Student: The target is amidophosphoribosyltransferase from Oceanobacillus: MNFCVYCHERIEQPLTWSTWLTVKKNNVLCISCTGKLEMISGKRCKVCSRAWSSSICLDCQQWRELGDNIERNYSIFHYNETICEMITQWKFRGDYLLREMFRNELKSAFEKQFANNAASLTVIPIPLSESRMQERGFNQSLALAEMLDAPIKQVLRRKSGEKQAKKNRKARLKRDNPFSITEPLKQAALIVDDIYTTGTTVRQAAQQLKFHGCPEVYSLTIARS

The starting design is a 90-residue minibinder: NDPDSGTPEERRIRQKNAAYAQFLSQMAHALKFIERMMEDFGGGDDYDDSVQLLFFYYMMLKSILADPEVTEANRQRAQALLDYVERLLA

Computed backbone of the complex, before any changes:
């Protein structure tokens, strides 16, 4: 008996000629929840996956002027209300089954977008700070990385952000790079994380990797906003 | 009436403002979800990432508003979004 891992409704798949070839996909989400996910399609920024009419979006033009630390980021979905809720519930509840919501699409994206580099790529999950790891009990980016057919190395550590919101939000912007590295990585790296926004997190992690000898850094993310 | 008509300079300004309009529209949608992330997490890594994203948008909006070639429509939209971002950063 199959139930949607997110909404808990019964999954019913009527078998017709039109649906027979799609039945093998091992649906984890019901049709309603699946239909709320928006894959990034059509033209996209070649660097960050933003839906964009030309090859490089305004954000990435600015990053290039600053000296960009990544080759590109590939994002699978638009960050919409449904993805936001799914990722939030996964992080907040820690439900093991919710990690499966993205397995097929993540594996497919990795194979299609990075297969030519797969033998030389090492997967680097974005770390949680130690305090956040104690609170959450698992690292969602590591869980995503474990779905990929490539070596994983956890060579980054993350300093805790401020736990108390005593300072105003502008004061929190004057923060150094929160990442440090535990050992150098000489292979090309694929950073994995759940959400790409401006790409600051990925680029801060990439800065540490490249400073210590990593020749190229890419990222693969579930969604971008 | 042809959007590709005019001098090369006029076409360049029109194209730049089309890019601004596209960016501002996408930002308006993104800010809704950023505000939600800040409310849901309250602090820590995800909250700090959201604040950094808001500052990035703040800087981009100031740059658009400082551009003398920006259209009045884009200026008004950028100013409204800047006011929203400043409220979130307060």
């Amino acid at each position: 008996m199959n139930f949607c891992v997110y909404c808990h409704e019964r999954i019913e798949q009527p078998l017709t000629w039109s649906t027979w070839l799609t039945v093998k996909k091992n649906n984890v989400l019901c049709i309603s929840c699946t239909g709320k996910l928006e894959m990034i399609s059509g033209k996209r920024c070649k660097v960050c996956s933003r839906a964009w009419s030309s090859s490089i979006c305004l954000d990435c033009q600015q990053w290039r002027e600053l000296g960009d630390n990544i080759e590109r980021n590939y994002s699978i979905f638009h960050y919409n209300e449904t993805i936001c809720e799914m990722i939030t519930q996964w992080k907040f509840r820690g439900d093991y089954l919710l990690r499966e919501m993205f397995r097929n699409e993540l594996k497919s994206a990795f194979e299609k977008q990075f297969a030519n580099n797969a033998a030389s790529l090492t997967v680097i999950p974005i770390p949680l700070s130690e305090s956040r790891m104690q609170e959450r009990g698992f690292n969602q980016s590591l869980a995503l990385a474990e779905m990929l057919d490539a070596p994983i190395k956890q060579v980054l550590r993350r300093k805790s952000g401020e736990k108390q919101a005593k300072k105003n939000r502008k004061a929190r912007l004057k923060r150094d790079n929160p990442f440090s590295i535990t050992e150098p990585l000489k292979q090309a790296a694929l950073i994995v994380d759940d959400i790409y926004t401006t790409g600051t997190t990925v680029r801060q992690a990439a800065q540490q990797l490249k400073f210590h000898g990593c020749p190229e850094v890419y990222s693969l993310t579930i969604a971008r906003s | 009436n042809d959007p590709d008509s005019g001098t090369p300079e006029e076409r360049r300004i029109r194209q730049k403002n089309a890019a601004y309009a596209q960016f501002l529209s996408q930002m308006a949608h993104a800010l809704k979800f950023i505000e939600r992330m800040m409310e849901d997490f309250g602090g820590g890594d995800d909250y700090d990432d959201s604040v950094q994203l808001l500052f990035f948008y703040y800087m981009m909006l100031k740059s658009i508003l400082a551009d003398p070639e920006v259209t009045e429509a884009n200026r008004q939209r950028a100013q409204a979004l800047l006011d929203y971002v400043e409220r979130l950063l307060a």

Where do they meet?

Tutor: The binder's first helix runs past target R50, W52 and Y79. Its second reaches target L58, W63, T197 and T198, and sets aspartates against basic target residues, including K91, R136 and R158. All structures and binding outcomes here are computed, not measured.

Student: The start is our first baseline. Binder A30 grazes target S225, while F41 rests against target T88 and K91. How would you describe the impact of A30S with F41I?

Tutor: Negligible, the predictions suggest, so neither is kept. S30 hydrogen-bonds to target S225, while I41 has no steady partner. A gain may offset a loss, or both may matter little.

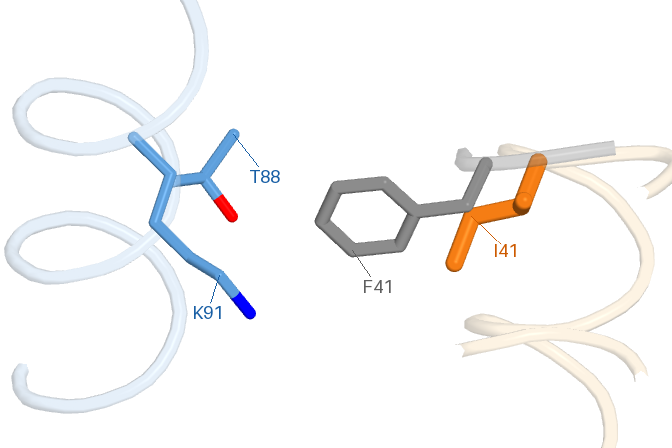
F41I beside target T88 and K91, with the old side chain gray, the new one orange and target residues blue. The close-ups each come from a single predicted structure, whose polar contacts are dashed; only those that persist from model to model count as bonds in the text.

Student: Binder F56 lies against target D59, W63 and T198. How does a variant combining F56V and F41L fare?

Tutor: It is predicted to fare worse, so the baseline stands. Its placement is uncertain, so contacts cannot explain the result, and neither edit can be blamed alone.

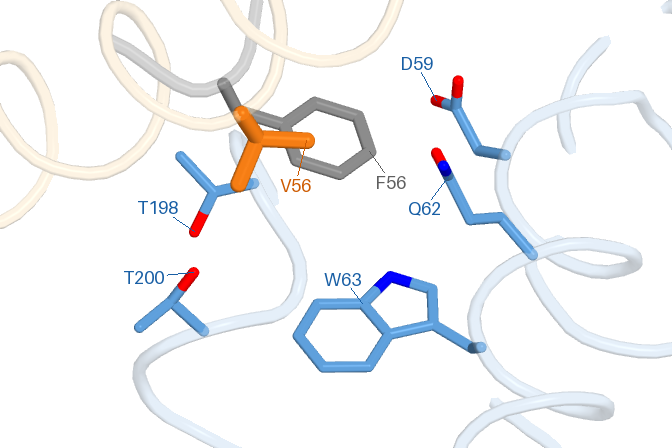
F56V near target D59, Q62, W63 and T198.

Student: Binder F23 sits among target R50, W52 and L58. How would F23Y change engagement?

Tutor: It greatly strengthens predicted engagement and enters the baseline. Y23 keeps those neighbors and adds packing and a hydrogen bond with target D59. Its hydroxyl probably reaches the carboxylate without disturbing the ring's fit.

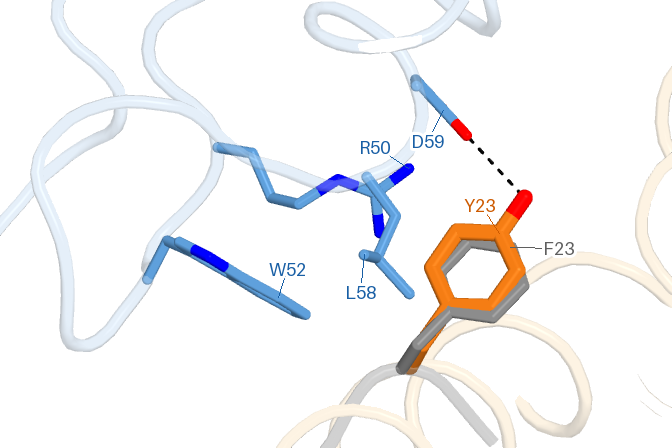
F23Y among target R50, W52, L58 and D59.

Student: Binder M60 touches target L58 and Q62. Is M60Q affinity-enhancing, affinity-reducing or neutral?

Tutor: Affinity-reducing, as modeled, so methionine stays. Q60 hydrogen-bonds to target D59 and Q62, but those bonds apparently cannot repay the lost nonpolar contact with L58.

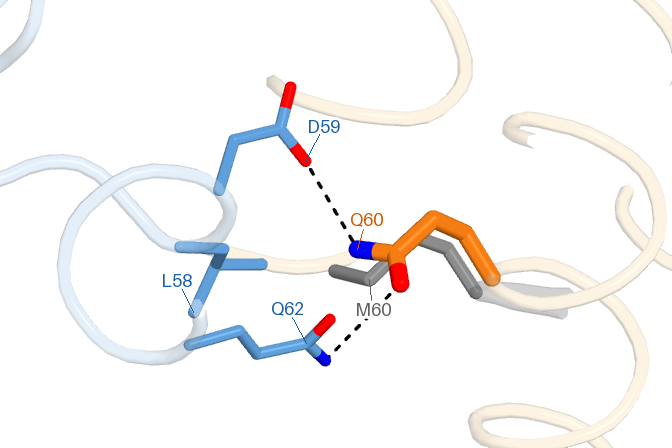
M60Q beside target L58, D59 and Q62.

Student: Binder A19 skims target W52 and L58, and S63 has no steady partner. Is binding weaker or stronger with A19D and S63I?

Tutor: Stronger, by prediction, and both carry forward. D19 settles against target W52, and I63 against target Q62. Added packing may explain the gain, though neither edit is tested alone.

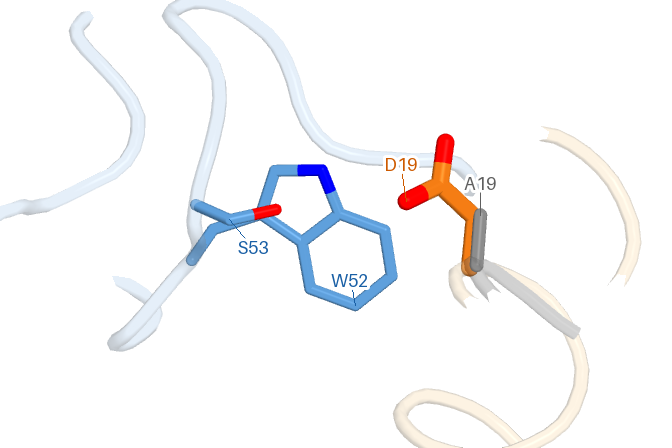
A19D near target W52 and S53.

Student: Binder Q22 touches target W52 and hydrogen-bonds to the backbone of target A51. What impact does Q22M have?

Tutor: A negligible one is expected, so glutamine stays. M22 keeps the tryptophan contact without the hydrogen bond, suggesting that bond is dispensable.

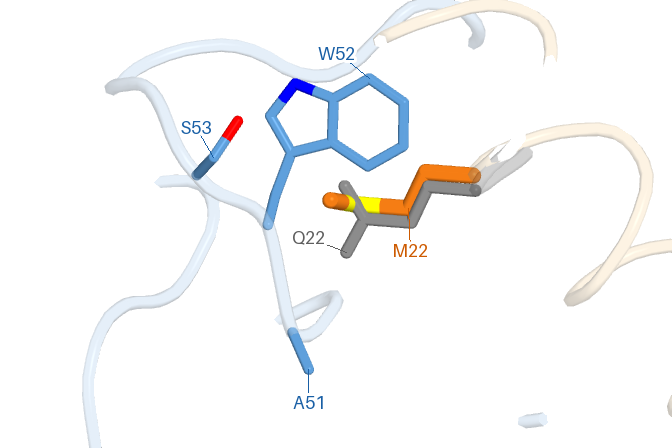
Q22M beside target A51, W52 and S53.

Student: Binder F55 leans on target L173. How does F55Y fare against the baseline?

Tutor: About equally in the predictions, and it is not kept. Y55 still meets L173, and binder Y47 gains a hydrogen bond to target A165's backbone. The added hydroxyl seems to find no partner.

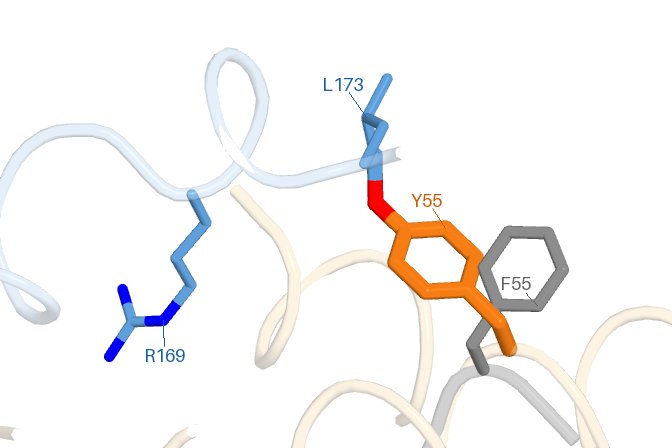
F55Y near target R169 and L173.

Student: Binder H29 hydrogen-bonds to target Y79's backbone. How would H29V change engagement?

Tutor: It leaves modeled engagement about unchanged, and histidine stays. V29 makes no lasting contact, so the bond probably contributes little, perhaps because water can replace it.

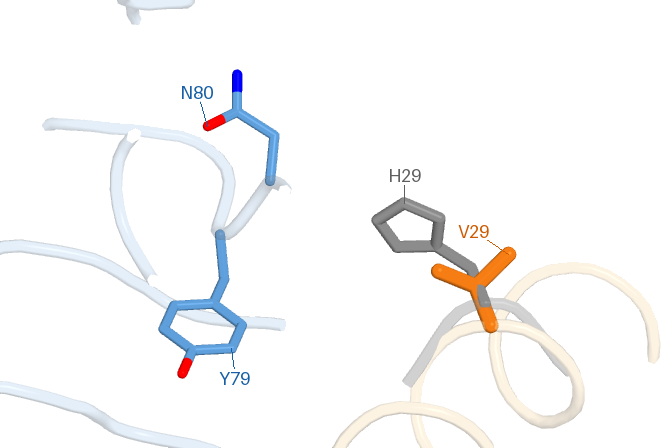
H29V beside target Y79 and N80.

Student: Binder Y47 contacts and hydrogen-bonds to target R169, while F56 now meets target D59, Q62, W63 and T198. How would you classify Y47V with F56V?

Tutor: As sharply affinity-reducing in the predictions, so both are dropped. V47 loses steady contact, and V56 retains only T198. Valine is probably too short to replace these rings. Both variants containing F56V do worse, but neither isolates it.

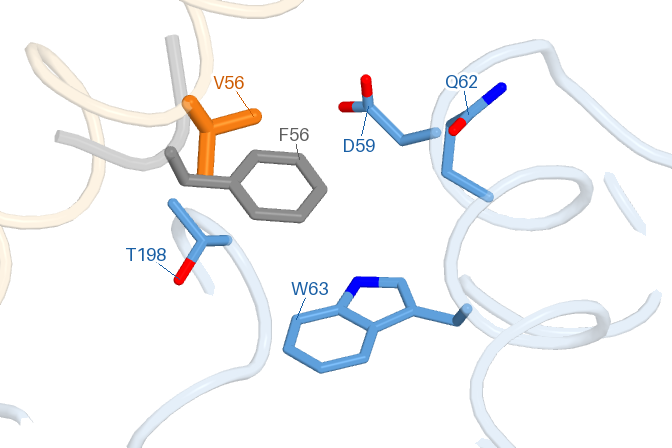
F56V among target D59, Q62, W63 and T198.

Student: Binder M38 rests against target R169. Weaker or stronger with M38D?

Tutor: Neither, as computed, so the baseline holds. D38 forms a salt bridge with R169, but among other shifts, binder D46 loses its bridge to target K91. The changes may cancel.

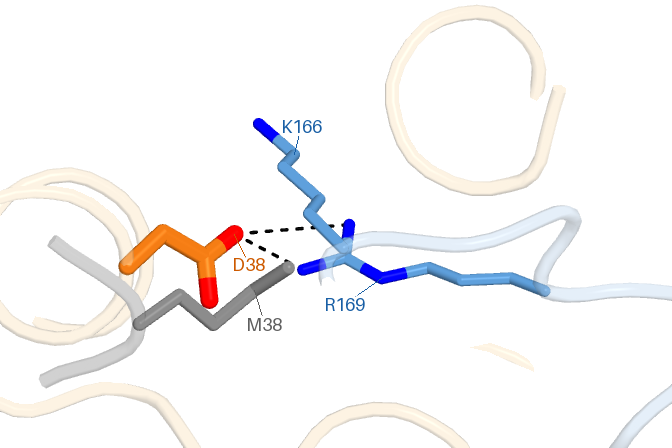
M38D near target K166 and R169.

Student: Binder Y23 nestles among target R50, W52 and L58 and hydrogen-bonds to target D59. What is the impact of Y23R?

Tutor: Strongly negative, by prediction, so tyrosine stays. R23 keeps those neighbors and forms a salt bridge with D59, but brings positive charge close to target R50. Repulsion and the missing ring likely outweigh the bridge.

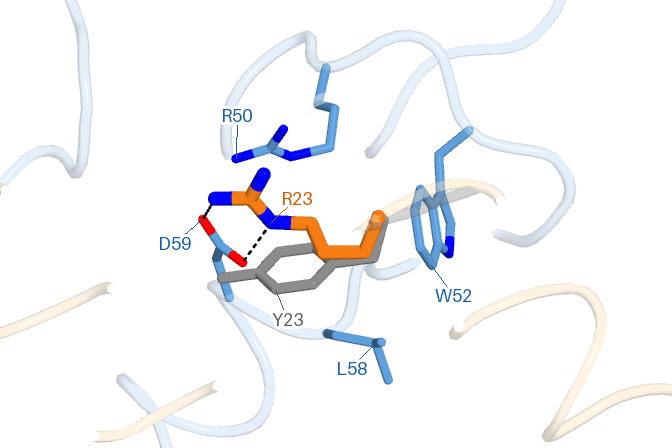
Y23R among target R50, W52, L58 and D59.

Student: Binder D40 only brushes target T88 and F92. How does D40A fare?

Tutor: About equally, as modeled, and it is set aside. A40 just grazes F92, so this position appears peripheral.

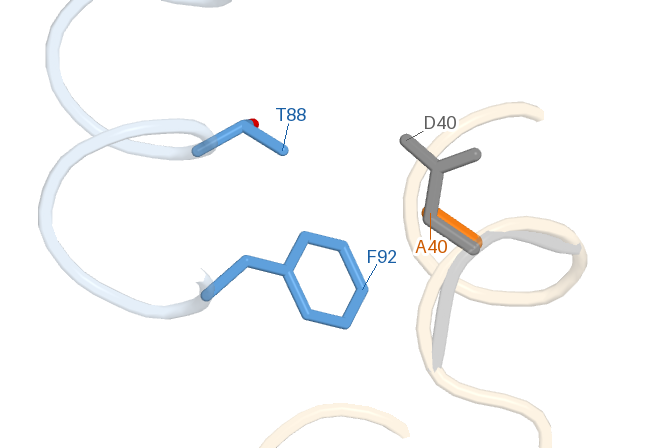
D40A beside target T88 and F92.

Student: Binder D19 touches target W52, and F33 spans target Y79, N80, E81 and C84. How would D19E with F33M change engagement?

Tutor: Predicted engagement stays about level, and neither is adopted. E19 keeps W52 and hydrogen-bonds to target S54, while M33 retains only Y79. New polar contact might balance the lost packing.

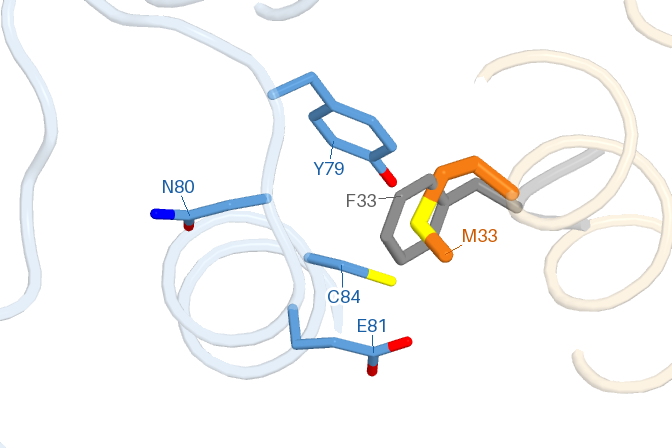
F33M near target Y79, N80, E81 and C84.

Student: Binder Y57 lies against target T197 and T198. How would you classify Y57N?

Tutor: Neutral for predicted affinity, so tyrosine remains. N57 hardly reaches T198, suggesting that the ring's packing is not essential.

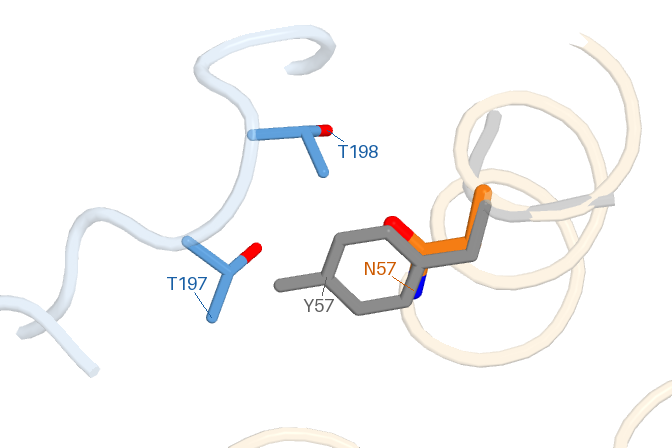
Y57N beside target T197 and T198.

Student: And with Y57H, replacing that tyrosine beside the same threonines, is binding weaker or stronger?

Tutor: Much weaker, the predictions say, so the baseline stands. H57 also hardly reaches target T198, so lost local packing cannot explain the difference from asparagine. Binder Y23 loses its packing and hydrogen bond with target D59, which may point to an indirect effect.

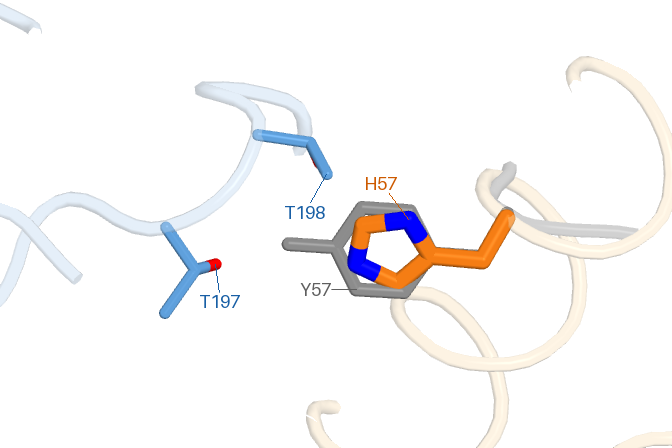
Y57H beside target T197 and T198.

Student: Binder L53 also contacts target T197 and T198. How would you describe the impact of L53N?

Tutor: Positive, as modeled, and it joins the baseline. N53 keeps both contacts and hydrogen-bonds to T198's backbone and side chain. A small amide probably suits these polar threonines better than leucine. Nearby, binder D49 gains a hydrogen bond to target T201, and binder D48 and V51 meet target L173.

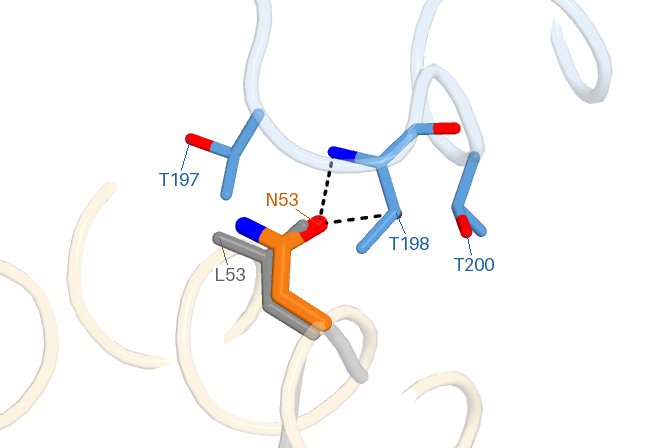
L53N near target T197, T198 and T200.

Student: Which design is best overall?

Tutor: The one carrying A19D, F23Y, L53N and S63I, which has a confidently modeled interface and is predicted to bind far better than the start: NDPDSGTPEERRIRQKNADYAQYLSQMAHALKFIERMMEDFGGGDDYDDSVQNLFFYYMMLKIILADPEVTEANRQRAQALLDYVERLLA

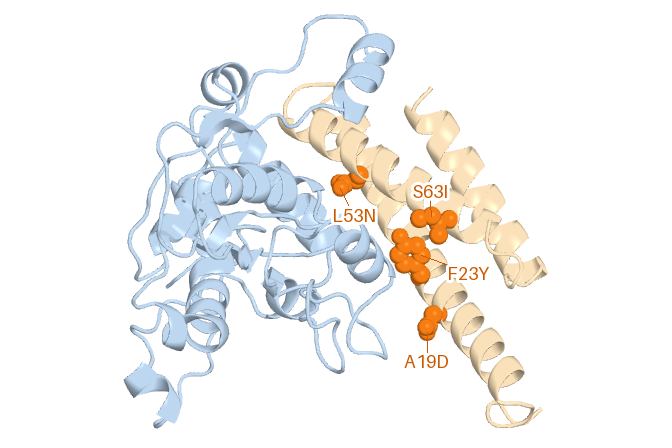
The final complex, with the target pale blue, the binder pale orange and side chains that differ from the start as orange spheres.

Student: What does this target want from a binder?

Tutor: The predictions most clearly favor tyrosine at binder position 23, pairing ring packing with a hydrogen bond to target D59, and asparagine at 53, bonding to target T198. Both add polar bonds while preserving existing contacts. They also favor methionine at 60 against target L58, and aspartate at 19 together with isoleucine at 63. Binder D45, D46 and D49 complement the target's basic residues, though no variant tests them.

Binder positions 22, 29, 38, 40 and 55 tolerate the edits tried. The predictions argue against arginine at 23, glutamine at 60, histidine at 57, and shrinking the rings at 47 and 56 together. An extra hydrogen bond or salt bridge may not pay if it costs packing or brings like charges close.